Designing a minibinder against a tetracyclin repressor-like domain

The target was a bacterial Tetracyclin repressor-like C-terminal domain-containing protein.

Target sequence: MSDRNETYREIIHSVFEEWRRRIREILESAVRSGEVRGDLDPEAMARHVVATVEGGILVARASRNPSE

Starting binder sequence: SEEEEEEEEKFAEKLSSVIEEVVAEIADDDDDDESPPPGLRAAAMAASVRENLLAAAKSSSPLSVLSKSLARKIADAMAEIFAEKLSEWRRENQ

Predicted starting complex, target first:
């Protein structure tokens, strides 16, 4: 009955997967060019950026519920 | 540190709020064709992501390692991916 909720979740999951991959590639290129320090871990930083967004979505939803 | 965690949470809240607003507009798009085109929504999201990433880069958060140029590249990529996914989903579900 809640097919819209499943579709929403699938879209968001697909977006997060693509974000993680693309951010990692951008950071790998930046490390190669010397734009960032060489000891930066591109995959770990990409996961951190996306996880920050994921955590913020959960907090934003909780903040909206009881507000008066 | 505690202050850095709080600033990171505020950044995440602002960014997530922008994303949720765009997703909510997708859910309402079934009824109405007068809303802005998906490309305009992606551009607004990219501007918001860029502003929030640049603000976080100024703070002492872990995101401060990102240069303005790098944060812009990341924000643009995130917005382009989001817009492309929405356009594909909408096309396949018509």
């Amino acid at each position: 009955m809640s097919d819209r909720n499943e579709t929403y979740r699938e879209i968001i999951h697909s977006v997060f997967e693509e974000w993680r991959r693309r951010i990692r590639e951008i950071l790998e290129s930046a490390v190669r060019s010397g734009e960032v320090r060489g000891d930066l871990d591109p995959e770990a930083m990409a996961r951190h950026v996306v996880a920050t967004v994921e955590g913020g979505i959960l907090v934003a939803r909780a903040s909206r519920n009881p507000s008066e | 540190s505690e202050e850095e965690e709080e600033e990171e949470e505020k950044f995440a809240e602002k960014l997530s709020s922008v994303i949720e607003e765009v997703v909510a507009e997708i859910a309402d798009d079934d009824d109405d064709d007068e809303s802005p085109p998906p490309g305009l929504r992606a551009a607004a999201m990219a501007a918001s992501v860029r502003e929030n990433l640049l603000a976080a880069a100024k703070s002492s958060s872990p995101l401060s390692v990102l240069s303005k140029s790098l944060a812009r590249k990341i924000a643009d990529a995130m917005a382009e991916i989001f817009a492309e996914k929405l356009s594909e989903w909408r096309r396949e579900n018509q």

All structures and all changes in binding described here were computed, and none was checked by experiment.

The first candidate made three swaps in the binder: F11A, D28N and W89H. F11 and D28, in helix 1, had no stable contact with the target, while W89, in helix 3, rested on target T7 and I11. Predicted binding was essentially unchanged. H89 still reached I11, suggesting that a smaller ring could serve there. The starting design remained the reference, the best design so far and the basis for the next swaps.

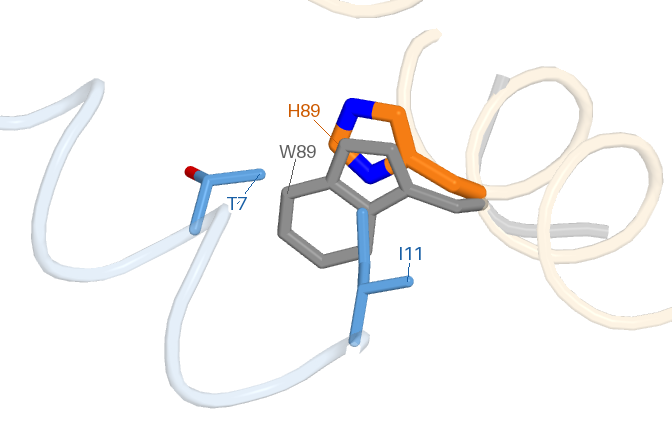
W89H beside target T7 and I11, with the old side chain in gray, the new one in orange and target residues in blue. Only one of the repeated predictions is pictured each time, with dashes for its possible hydrogen bonds; the discussion ignores those that don't recur across predictions.

Next came S16G and A27V in helix 1, and M45A in helix 2. Of the old residues, only binder M45 had a steady contact, with target W19. This candidate was predicted to bind more tightly and became the reference. A45 gave up that contact, but V27 packed against target R4 and Y8, and G16 lay lightly against G56, I57 and A60. Binder E20 and D28 also formed salt bridges to target R64 and R4, respectively. Glycine may have let helix 1 settle closer while valine added nonpolar surface, though no swap was tested alone.

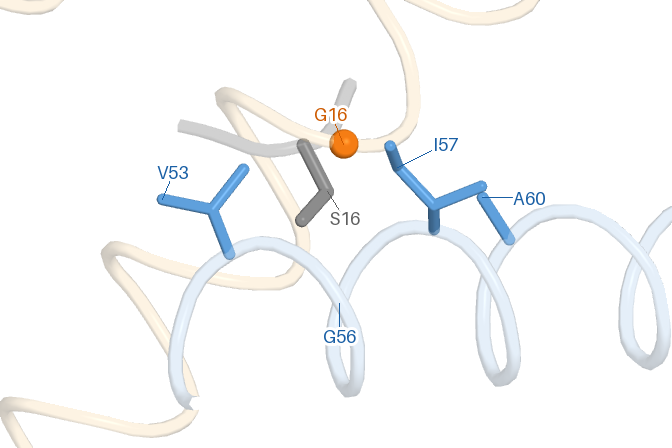
S16G with target V53, G56, I57 and A60.

The third candidate paired A56Y, at a helix 2 position without a lasting contact, with P62V, replacing a loop proline that lay on target V49 and T52. Predicted binding improved, and both swaps were carried into the reference. Y56 reached target T52, while V62 covered M45, H48 and V49. Together they probably buried more of this largely nonpolar patch.

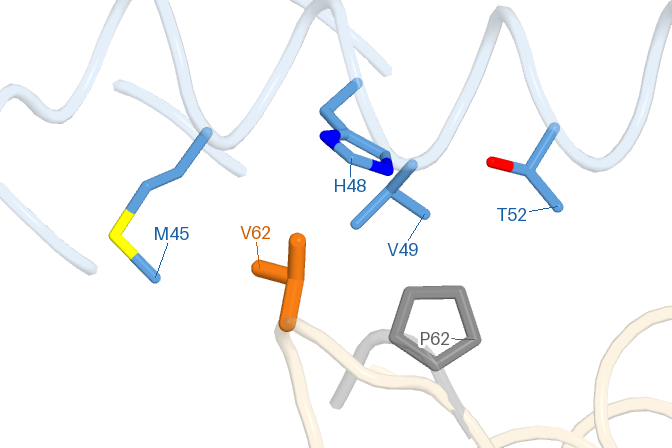
P62V with target M45, H48, V49 and T52.

E20D, A24T and D28N all fell in helix 1. E20 had leaned on target Y8 and R61 and formed salt bridges with R61 and R64; A24 had grazed Y8, and D28 had paired with R4. The resulting binder was predicted to bind more tightly and took over as the reference. D20 kept its salt bridges and hydrogen-bonded to Y8, whereas T24 and N28 made only faint contacts. Binder F82 also met target W19. The shorter acid may have fitted its polar partners better, although the gain belonged to the swaps as a group.

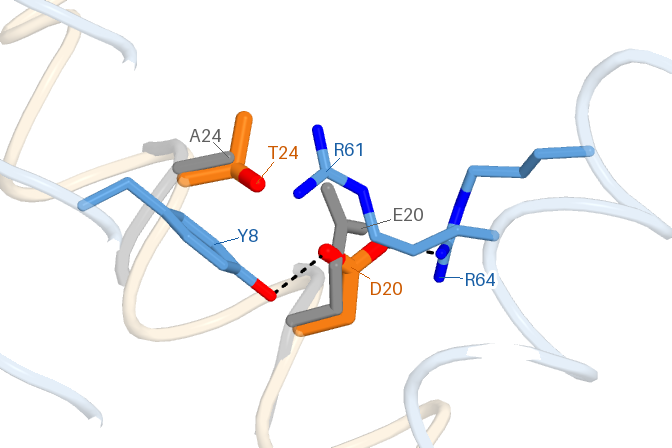
E20D and A24T with target Y8, R61 and R64.

The fifth candidate combined S17A, L70T and I74L. S17 had shared a backbone hydrogen bond with target R64. In helix 3, L70 had covered target A30 and E35, and I74 had covered I23, I26 and L27. Predicted binding was reduced, so the swaps were dropped. A17 lost the hydrogen bond, T70 shifted to V36, and L74 no longer reached L27. Poorer coverage of the nonpolar surface under helix 3 was one plausible cause.

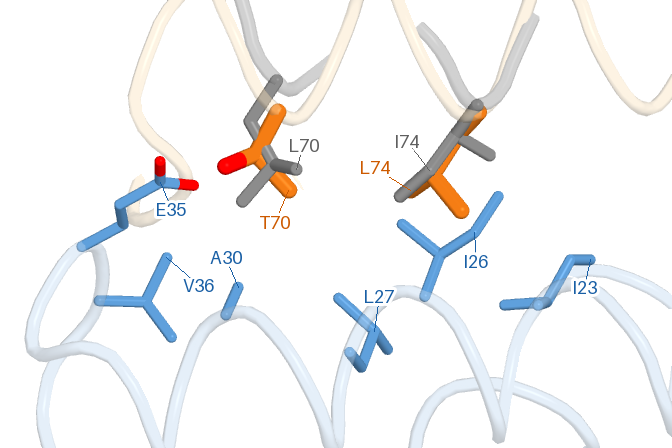
L70T and I74L with target I23, I26, L27, A30, E35 and V36.

L70T and I74L, replacing the same residues over target I23, I26, L27, A30 and E35, were then joined by D30P in a loop that made no steady contact through this position. The candidate was predicted to bind more weakly. T70 hydrogen-bonded to target E35 but left A30, L74 again missed L27, and P30 gained nothing. A drop with S17 intact cast suspicion on the helix 3 pair.

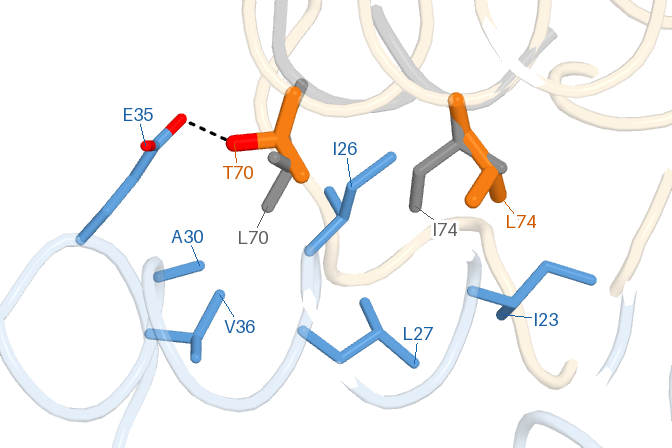
L70T and I74L near target I23, I26, L27, A30, E35 and V36.

Another candidate left I74 alone and coupled L70T, over target A30 and E35, with A12V, where alanine had skimmed T52 and G56. Again, predicted binding fell. V12 packed on target T52, and T70 touched V36 and hydrogen-bonded to E35, but binder L53 lost its hold on target W19. The added contacts apparently did not make up for the packing that was lost.

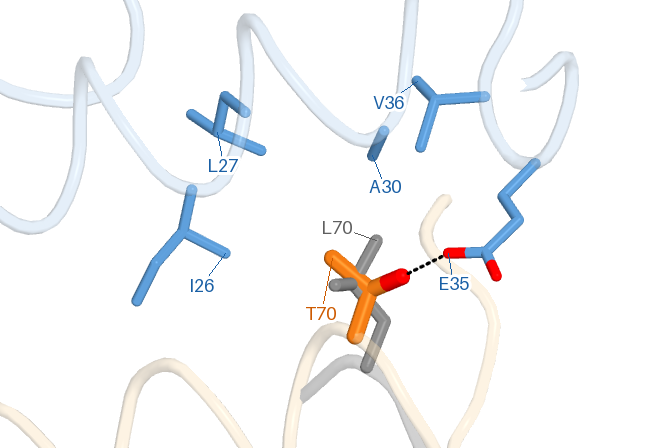
L70T with target I26, L27, A30, E35 and V36.

The eighth candidate carried S17A, I19V and L70T, changing the residues that met target R64, I57, and A30 and E35, respectively. It too was predicted to bind more weakly. V19 retained I57, but A17 lost the bond to R64 and T70 only brushed its neighbors. Though never tested alone, threonine at 70 had now accompanied a loss in several settings, perhaps because it was too short to cover A30.

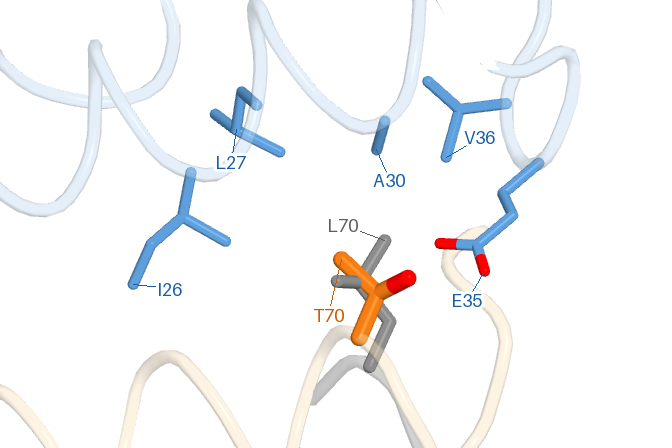
L70T among target I26, L27, A30, E35 and V36.

L15W, Y56W and L70M came next. L15 had sat on target V53, Y56 on T52, and L70 on A30 and E35. The prediction was for weaker binding. Each new residue reached further: W15 to target V49, W56 to H48 and V49, and M70 to L27. However, binder V62 and L63 both lost V49, and L53 lost W19. The tryptophans may simply have displaced neighbors that already fitted well.

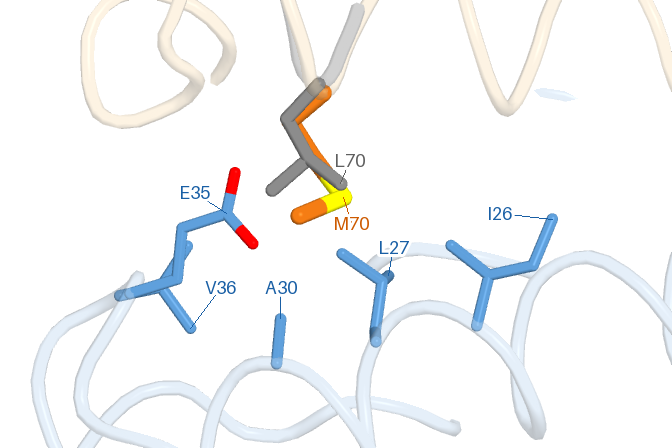
L70M with target I26, L27, A30, E35 and V36.

The tenth candidate introduced E13K, K73N and W89Y, at residues lying against target V59, I26 and I11, respectively. Predicted binding stayed about level, and the reference was retained. K13 still lay on V59 despite the reversed charge, N73 only grazed I26, and Y89 covered T7 and I11. These positions seemed tolerant, with the contact at 13 probably relying on the side chain's carbon stem.

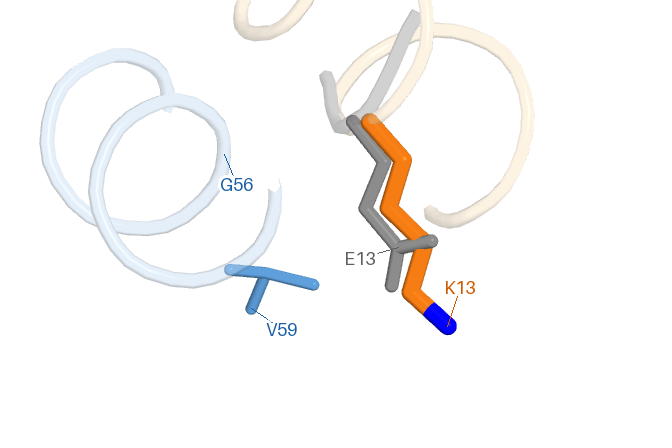
E13K with target G56 and V59.

L15W was then combined with V27Y. The leucine had contacted target V53, and the valine R4, T7 and Y8. This candidate was predicted to bind much more weakly. W15 added target W19, but Y27 held only R4, and binder E13 and D20 lost their packing on target V59 and R61. The large rings probably pushed helix 1 out of position.

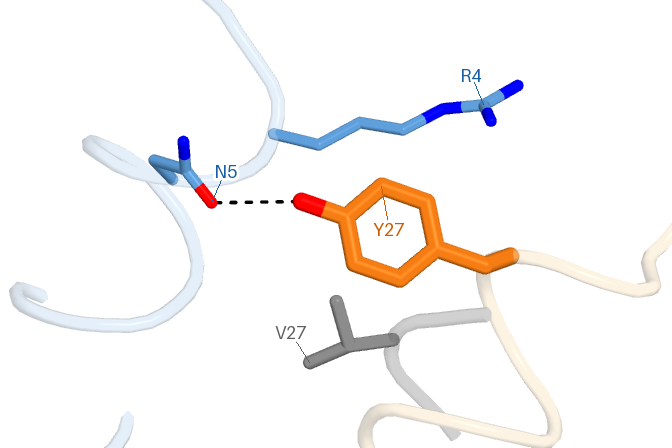
V27Y with target R4 and N5, the reference binder superimposed on the new model.

In the twelfth candidate the swaps were E8I, G16A and K85R. E8 had just reached target T52, and G16 had skimmed G56, I57 and A60. K85, in helix 3, had lain along target S14, V15 and E18, with a hydrogen bond to S14 and a salt bridge to E18. Predicted binding was reduced. I8 made no stable contact, A16 pressed on G56 and I57, and R85 kept S14 and V15 but lost E18. Crowding at 16 or the missing salt bridge could each have contributed.

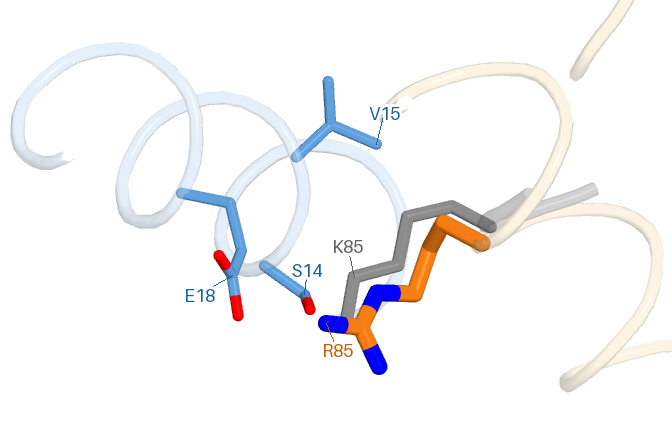
K85R with target S14, V15 and E18.

E8N, N28Q and L66Y followed. E8 and N28 had made slight contact with target T52 and R4, while the loop residue L66 had packed against L27 and M45. Weaker binding was predicted. N8 lost its contact and Q28 changed little, but Y66 moved over to target V36 and L40. Tyrosine may have been too large for the space leucine had filled.

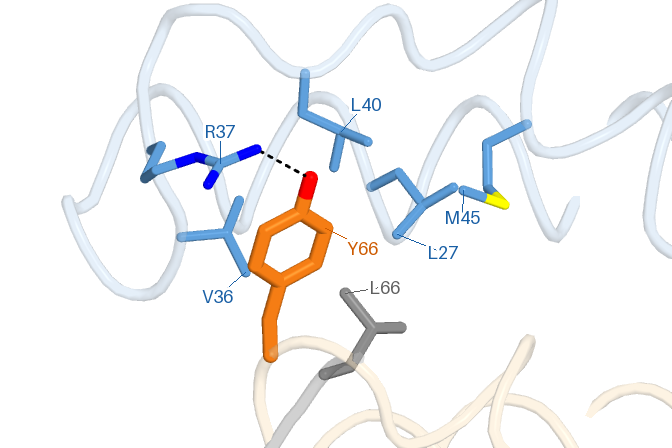
L66Y with target L27, V36, R37, L40 and M45.

The next candidate brought together G16W, V27Y and W89Y. G16 had faced target G56, I57 and A60, V27 had rested on R4, T7 and Y8, and W89 on I11. Predicted binding dropped sharply. W16 met a different surface, target Y8, I12 and R61, while Y27 hydrogen-bonded to D3, R4 and T7, and Y89 to E10. Binder E13, L15 and D20 all lost packing. Since W89Y had been tolerated earlier, the bulk on helix 1 was the likelier cause, and the new hydrogen bonds did not compensate.

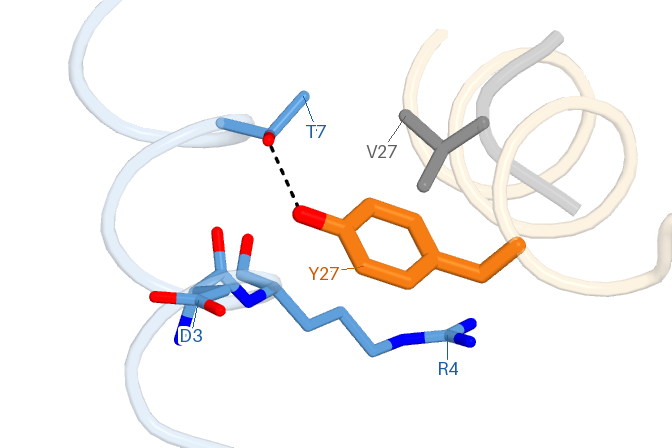
V27Y with target D3, R4 and T7, the reference binder superimposed on the new model.

L53V, I74T and K85R were tried together. Binder L53, in helix 2, had touched target W19; I74 had covered I23, I26 and L27; and K85 had engaged S14, V15 and E18. The candidate was predicted to bind more weakly. The new valine fell short of W19, T74 only brushed I23 and I26, and R85 again missed E18. Every swap shed a contact, so the cost may well have been shared.

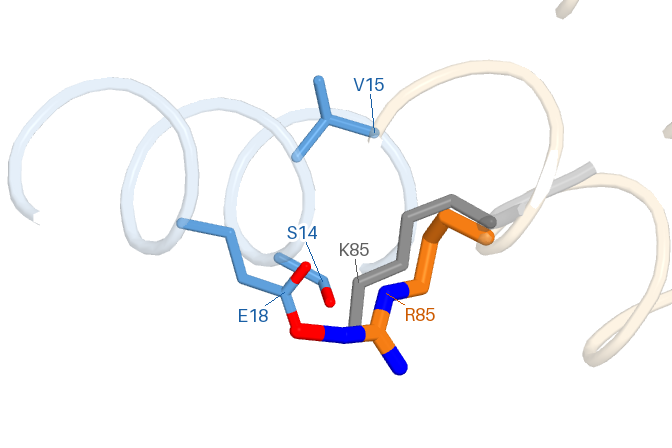
K85R beside target S14, V15 and E18.

The sixteenth candidate contained D20N, E21D and L70H. D20 had bonded to target Y8, R61 and R64, E21 had formed a salt bridge to R64, and L70 had covered A30 and E35. There was no appreciable change in predicted binding, and the reference stood. N20 lost the salt bridges but kept the Y8 hydrogen bond and R61 packing, and D21 still paired with R64. H70 covered A30, E35 and V36 and hydrogen-bonded to E35. Unless gains and losses cancelled, charge at 20 was dispensable, and 70 could be polar if it still covered the surface.

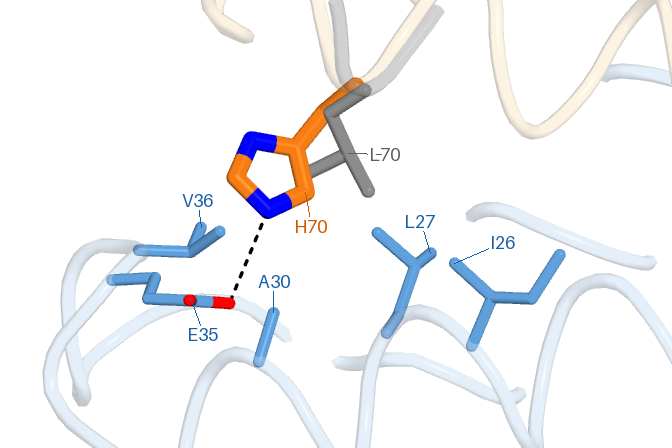
L70H with target I26, L27, A30, E35 and V36.

E8N, S67Y and I81P were next. E8 and S67 had lightly touched target T52 and E35, whereas I81, within helix 3, had packed against E18, W19 and R22. Far weaker binding was predicted. N8 and Y67 made no lasting contact. P81 kept the same partners, but binder I74 lost target L27 and K85 lost its packing on E18. Proline lacks the backbone hydrogen-bond donor a helix needs, so it may have distorted helix 3.

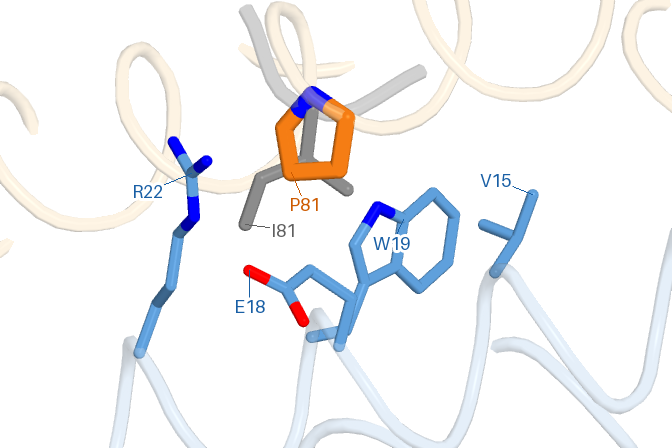
I81P with target V15, E18, W19 and R22.

Another candidate made the swaps L15F, D20I and L70K. L15 had rested on target V53, D20 had bonded to Y8, R61 and R64, and L70 had lain over A30 and E35. Predicted binding was greatly reduced. F15 reached target W19, which binder L53 and F82 lost, and K70 formed a salt bridge to E35. I20 packed on Y8, I57, A60 and R61 but, unlike asparagine, could not hydrogen-bond through its side chain. Unsatisfied polar groups there and crowding near W19 were both plausible causes.

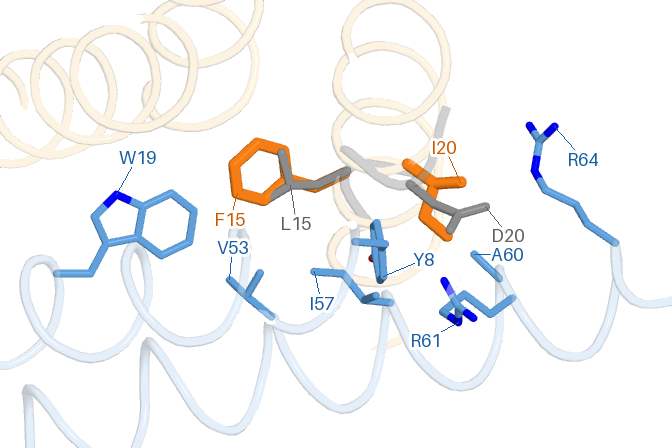
D20I and L15F with target Y8, W19, V53, I57, A60, R61 and R64.

G16L, V23I and S67M were also combined. G16 had lain close to target G56, I57 and A60, V23 had packed on Y8 and I11, and S67 had grazed E35. This binder was predicted to bind much more weakly. I23 and M67 kept their positions' contacts, but L16 pressed on target I57, while binder E13 lost target V59 and D20 lost R61. As with alanine and tryptophan, a side chain at 16 probably wedged the helices apart.

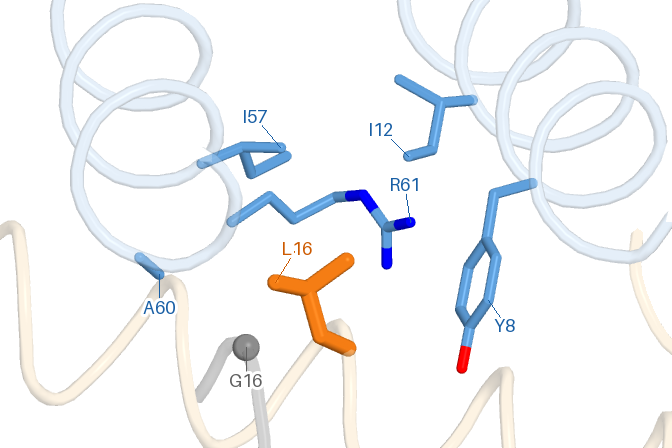
G16L with target Y8, I12, I57, A60 and R61, the reference binder superimposed on the new model.

The best design overall was the fourth candidate, carrying S16G, E20D, A24T, A27V, D28N, M45A, A56Y and P62V. It was predicted to bind far more tightly than the starting design, with a confidently modelled interface.

Final binder sequence: SEEEEEEEEKFAEKLGSVIDEVVTEIVNDDDDDESPPPGLRAAAAAASVRENLLAYAKSSSVLSVLSKSLARKIADAMAEIFAEKLSEWRRENQ

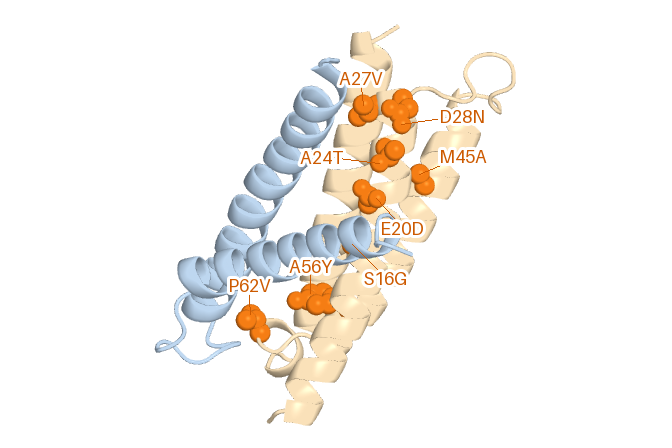
The final complex, with the target in pale blue, the binder in pale orange and side chains that differ from the start as orange spheres.

Because swaps came in groups, the preferences at single positions remain inferences. On binder helix 1, the predictions favored glycine at 16, opposite target G56, I57 and A60, and compact nonpolar residues at 15 and 27, against V53 and Y8. Position 20 suited a short hydrogen-bonding residue, aspartate or asparagine, beside target Y8 and R61, with an acid at 21 facing R64.

Elsewhere the predictions favored close nonpolar packing: binder L53, M78, I81 and F82 around target W19; Y56 and V62 over T52, V49 and M45; and L66 and I74 against L27. Position 70 suited leucine or histidine over target A30, and 85 a lysine reaching E18. Positions 13, 73 and 89 appeared more forgiving. The changes to avoid were a side chain at 16, large rings at 15, 27 or 66, a nonpolar residue at 20, threonine at 70, replacement of I74 or K85, and proline within helix 3.